Client: My target is a serine hydrolase domain-containing protein from Betaproteobacteria: MDTAAHSLELRQSGPRLLQGAAGDMEVIFDVPVRSPVGMAIVAHPQPLLGGHAMHKVPHLLARALCEAGWIVARPNFRGVGRSAGAHAAGIGETEDVLALREHLVDGYPSLRLGLLGFSFGAFVQARVARALAEGGTPAWRVCLAGMPAGEVAGQRHYDTPANVPDALVVHGESDERVPLASVFEWARPRAQPVVVVPGADHFFTGRLHILRALVLSHFAG

My starting design is this nanobody: EVQLVESGGGLVQAGGSLRLFCAASGFTFSDASFAWLRQAPGKRREWVAYIHYAGVPFYADSVRDRFTISRDNAKNTVSLQMNSLKPEDTAIYFCAATEEEEPENIQTEEAYDHWGQGTQVTVSS

How does it sit?

Consultant: Numbering each chain sequentially, the binder's CDR2 residues His52, Val56, Pro57 and Phe58 meet the target loops around Gly50 and Gly81, with framework Asp61 and Arg64 alongside. CDR3 reaches target Leu48, Leu49, Arg177 and Phe203. All structures and binding changes here are computed, not measured.

Client: Binder Ala54, in CDR2, grazes target His52. Should Ala54→Tyr be avoided?

Consultant: Yes, predicted binding drops. The mutant has no reliable pose, though a bulky ring may simply not fit there.

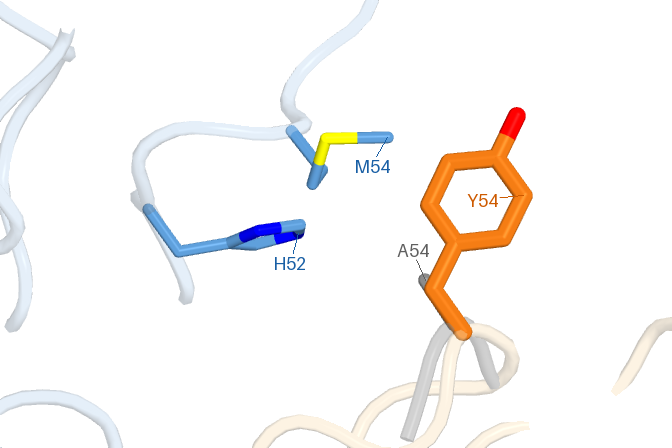
Ala54→Tyr near target His52 and Met54, with the old side chain gray, the new one orange and target residues blue. These views use one predicted model apiece and draw its polar contacts as dashes; the text follows the consensus of the predictions, so the two can differ.

Client: Binder Pro57 rests on target Gly81, and their backbones share a hydrogen bond. Does Pro57→Leu hurt or help?

Consultant: It is predicted to hurt. The binder's placement becomes uncertain, perhaps because proline's ring holds the backbone in position for that bond.

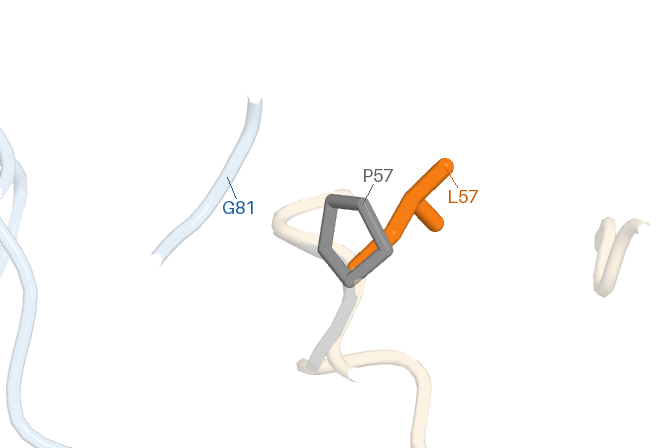
Pro57→Leu beside target Gly81.

Client: Binder Tyr59, in CDR2, has no consistent target contact. If built, would Tyr59→Pro beat the start?

Consultant: Most likely, yes, by a wide margin, so it becomes the working design. Pro59 only brushes target Gly79 and Gly81, while binder Tyr50 now settles against target Gly50. Proline probably helps by shaping the backbone more than by direct contact.

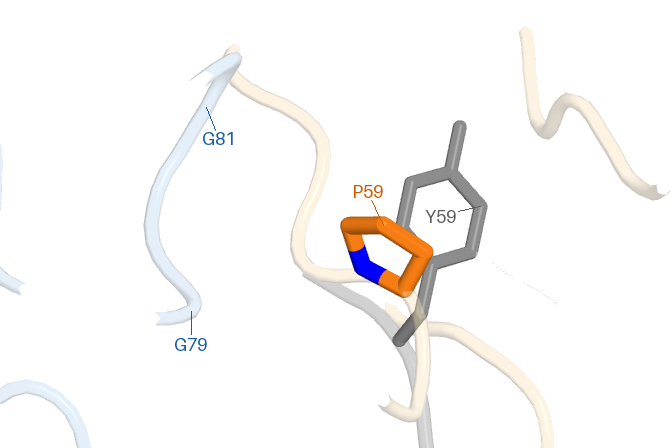
Tyr59→Pro near target Gly79 and Gly81.

Client: In CDR3, binder Gln107 lies against target Leu48. Should I avoid Gln107→Leu?

Consultant: Yes, modelled binding falls sharply. No dependable pose emerges to explain why, but a hydrophobic neighbor apparently does not make leucine a good substitute.

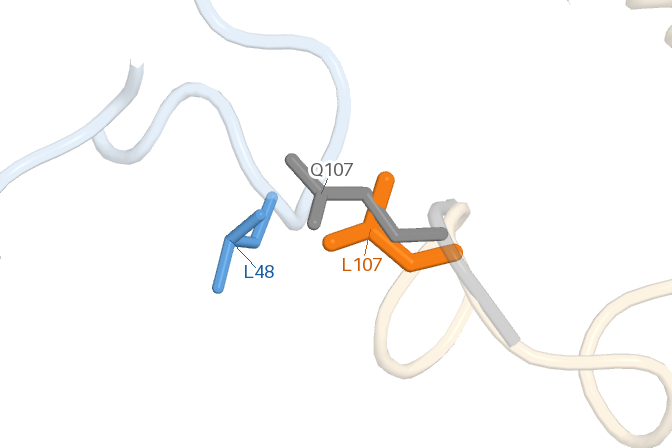
Gln107→Leu beside target Leu48.

Client: Binder Glu102 contacts target Leu49 and Phe203 and forms a salt bridge with Arg177. Say whether Glu102→Gln hurts or helps.

Consultant: It hurts predicted binding badly, and the binder cannot be placed with confidence. Glutamine has nearly the same size but no charge, which suggests the salt bridge matters.

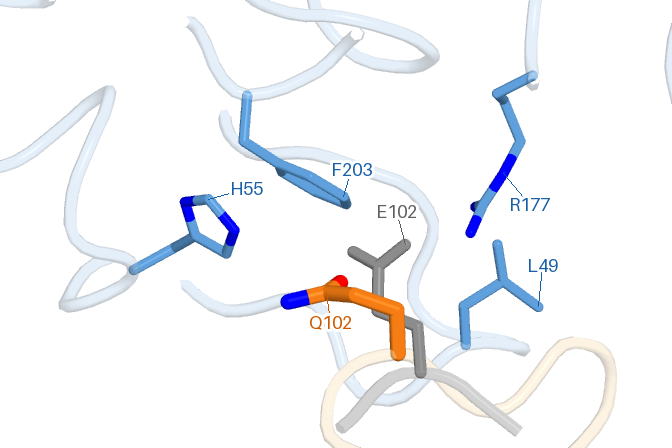
Glu102→Gln, laid onto the working design's pose, with target Leu49, His55, Arg177 and Phe203.

Client: Binder Pro103 skims target Leu48 and Leu49. Would a Pro103→Leu mutant outdo the working design?

Consultant: Probably not; it would fall far short. Its docking is unresolved. Proline may maintain a CDR3 bend that is worth more than extra hydrophobic surface.

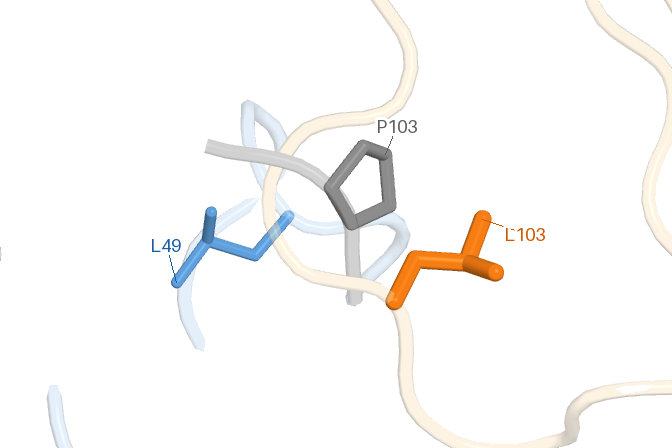
Pro103→Leu near target Leu49.

Client: Binder Glu104 lightly touches target Leu48, Leu49 and Arg156. Is Glu104→Trp a swap to avoid?

Consultant: Yes, expected binding drops steeply. Tryptophan leans on target Ala153 and Arg177, but binder Asp61 loses contact with target Gly85, and binder Asn105 with target Leu48. Accommodating the large ring may shift the binder away from those contacts.

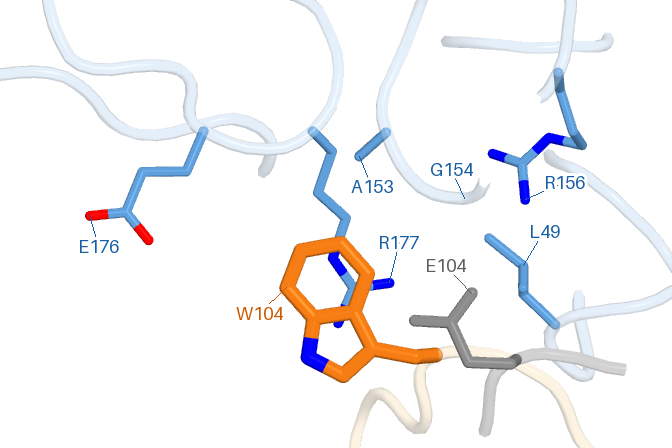
Glu104→Trp among target Leu49, Ala153, Arg156 and Arg177.

Client: Back to binder Pro57, with its packing and backbone bond to target Gly81. Does Pro57→Thr help or hurt?

Consultant: It hurts greatly in the predictions, leaving no trustworthy pose. Both a hydrophobic and a small polar replacement lose ground, which points to proline's backbone constraint.

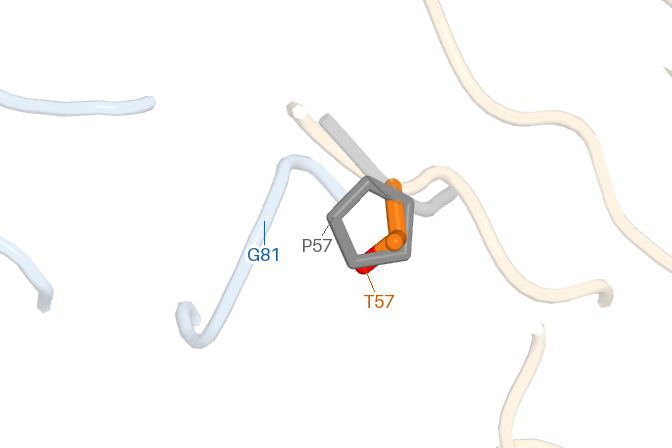
Pro57→Thr beside target Gly81.

Client: Binder Glu102 still pairs with target Arg177 and meets Leu49 and Phe203. Assuming Glu102→Phe were built, would it beat the working design?

Consultant: Probably not; it would trail by a lot. The ring contacts target His55 and Phe203, but Arg177 gets only a hydrogen bond from the backbone. Binder Tyr50 and Asp61 also lose their contacts with target Gly50 and Gly85. Aromatic packing seems unable to replace the charge.

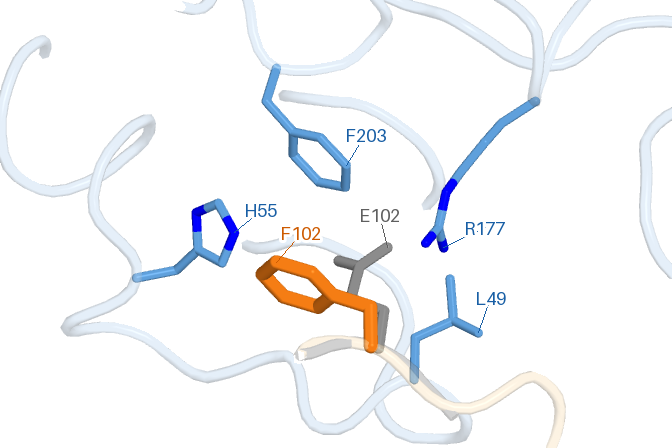
Glu102→Phe among target Leu49, His55, Arg177 and Phe203.

Client: Binder Ile106 sits against target Leu48, with a hydrogen bond between their backbones. Should Ile106→Val be avoided?

Consultant: Yes, computed binding drops heavily, and the pose is uncertain. Valine is just one carbon smaller, so isoleucine's extra reach may provide packing that supports the backbone bond.

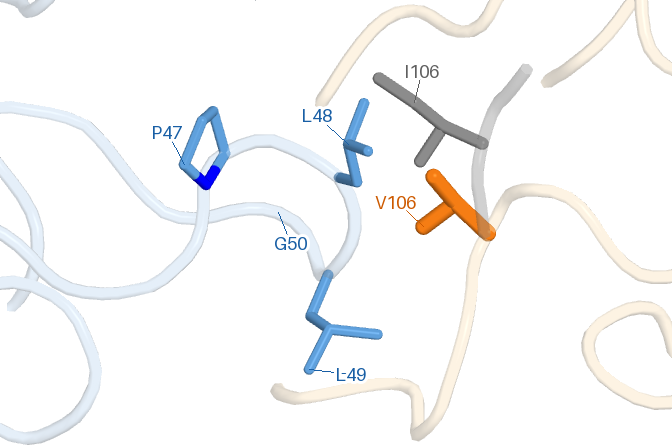
Ile106→Val beside target Pro47, Leu48, Leu49 and Gly50.

Client: The binder's His52 touches target Gly50 and both contacts and hydrogen-bonds to the target's own His52. Say whether His52→Phe hurts or helps.

Consultant: It is expected to hurt severely. No convincing complex emerges. Phenylalanine keeps a flat ring but lacks histidine's nitrogens, so losing the hydrogen bond is a plausible cause.

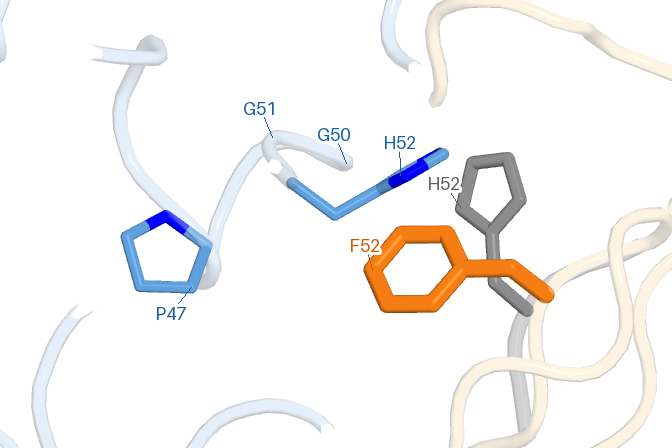
Binder His52→Phe near target Pro47, Gly50, Gly51 and His52.

Client: Binder Glu104 sits at the fringe of target Leu48, Leu49 and Arg156. Is a Glu104→Arg mutant predicted to bind better than the working design?

Consultant: Yes, it would most likely come out ahead, and Arg104 joins Pro59 in the working design. It still grazes the two leucines but no longer Arg156, and binder Arg64 picks up packing against target Gly79. These contacts do not clearly explain the predicted gain, though flexible arginine may stay solvent-exposed where tryptophan disturbs the fit.

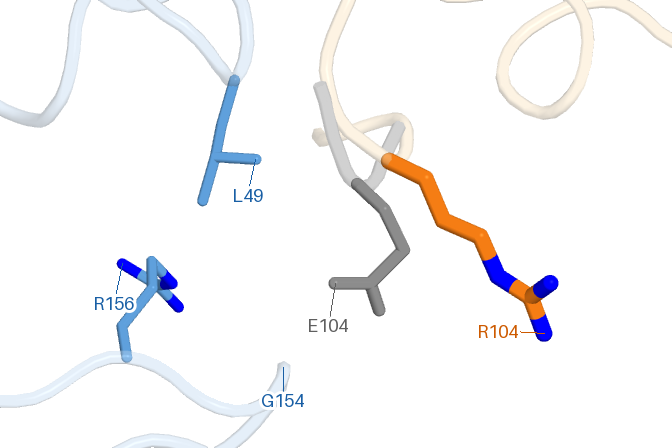
Glu104→Arg near target Leu49, Gly154 and Arg156.

Client: Binder Asn105 rests against target Leu48. Should I steer clear of Asn105→Asp?

Consultant: Yes, predicted binding is much weaker, with no settled placement. The shape hardly changes, so the likely cost is putting a negative charge against a hydrophobic side chain.

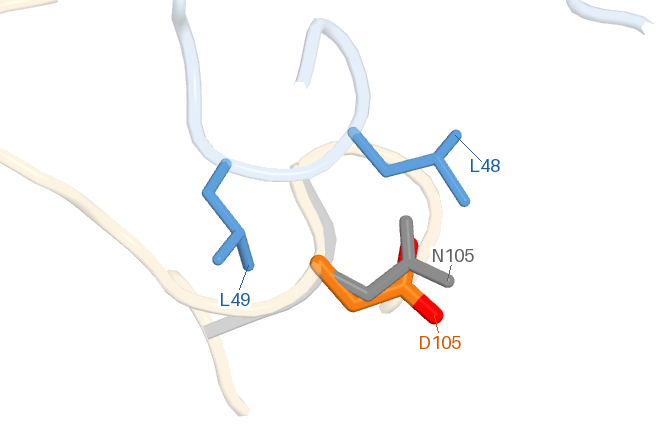
Asn105→Asp, laid onto the working design's pose, with target Leu48 and Leu49.

Client: Binder Val56 contacts target His52. Does Val56→Trp hurt or help?

Consultant: It hurts modelled binding greatly. The mutant cannot be docked reliably, and a site that suits compact valine may have no room for tryptophan.

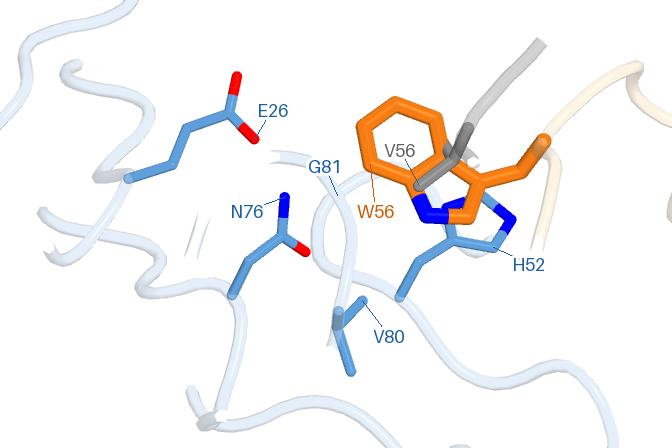
Val56→Trp among target Glu26, His52, Asn76, Val80 and Gly81.

Client: Binder Tyr50, in CDR2, lies against target Gly50. Assuming Tyr50→Phe were built, would it beat the working design?

Consultant: Most likely, yes, so Phe50 is carried forward too. It only skims Gly50, so added contact does not explain the result. Removing the hydroxyl may spare the cost of partly burying a polar group.

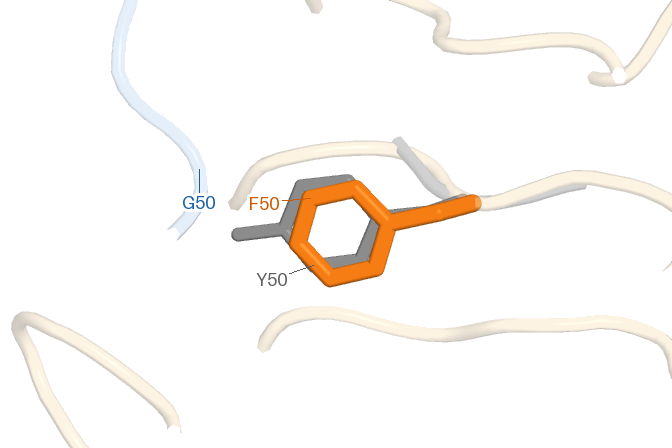
Tyr50→Phe beside target Gly50.

Client: Binder Pro59 brushes target Gly79 and Gly81. Should Pro59→Leu be avoided?

Consultant: Yes, expected binding drops, so proline stays. Leucine keeps only a faint contact with Gly79. Proline's advantage over both tyrosine and leucine fits a role in setting backbone shape.

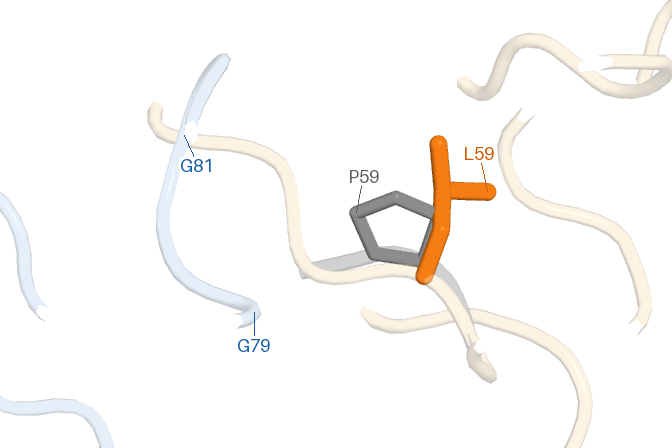
Pro59→Leu near target Gly79 and Gly81.

Client: Binder Phe58 nestles among target Pro47, Gly50, His52 and Val80. Say whether Phe58→Leu hurts or helps.

Consultant: It is predicted to hurt badly, and the binding arrangement becomes unclear. Leucine is hydrophobic too, but probably cannot span both target loops as the broad ring does.

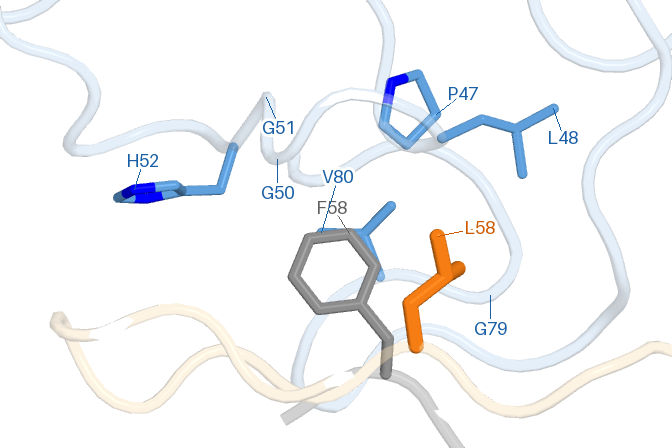
Phe58→Leu among target Pro47, Gly50, His52 and Val80.

Client: Which design comes out best overall?

Consultant: The one carrying Tyr50→Phe, Tyr59→Pro and Glu104→Arg. It has a confidently modelled interface and is predicted to bind far better than the start.

Its sequence is: EVQLVESGGGLVQAGGSLRLFCAASGFTFSDASFAWLRQAPGKRREWVAFIHYAGVPFPADSVRDRFTISRDNAKNTVSLQMNSLKPEDTAIYFCAATEEEEPRNIQTEEAYDHWGQGTQVTVSS

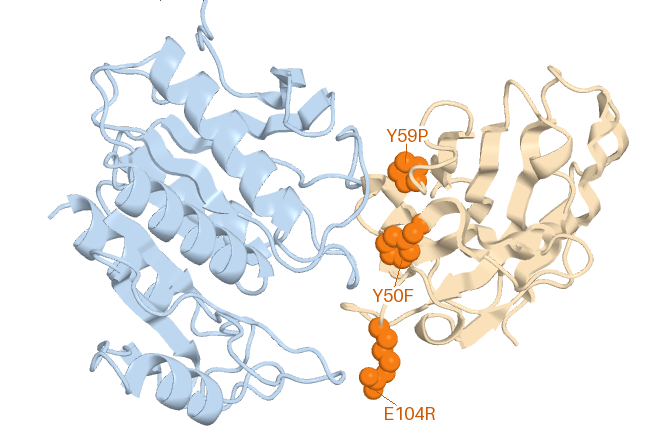
The whole final complex, with the target pale blue, the binder pale orange and the side chains that differ from the start as orange spheres.

Client: So what does this target want from a binder?

Consultant: The predictions favor a close fit to its glycine-rich loops, which offer backbone to bond with and flat surfaces to cover. In the binder's CDR2, that means hydrogen-bonding His52, compact Val56, aromatic Phe58 and prolines at 57 and 59, with phenylalanine preferred to tyrosine at 50. Framework Asp61 rests on target Gly85 and Ala86, and binder Arg64 bonds to the backbone of target Gly79, Gly81 and Ser83, though no swap tests either.

In CDR3, they favor a negative charge at 102 facing target Arg177. Binder Glu101 also pairs with target Lys56 in the final model, but its contribution is untested. Binder Pro103, Asn105, Ile106 and Gln107 cover target Leu48 and Leu49 with a rigid ring, neutral amides and a branched hydrophobic side chain. At the lightly engaged position 104, arginine is preferred.

The predictions argue against bulky rings at binder positions 54, 56 and 104, removing the charge at 102, adding a negative one at 105, and replacing the interface prolines. Even conservative swaps such as Ile106→Val look costly, while the favored swaps all sit where the binder makes little direct contact.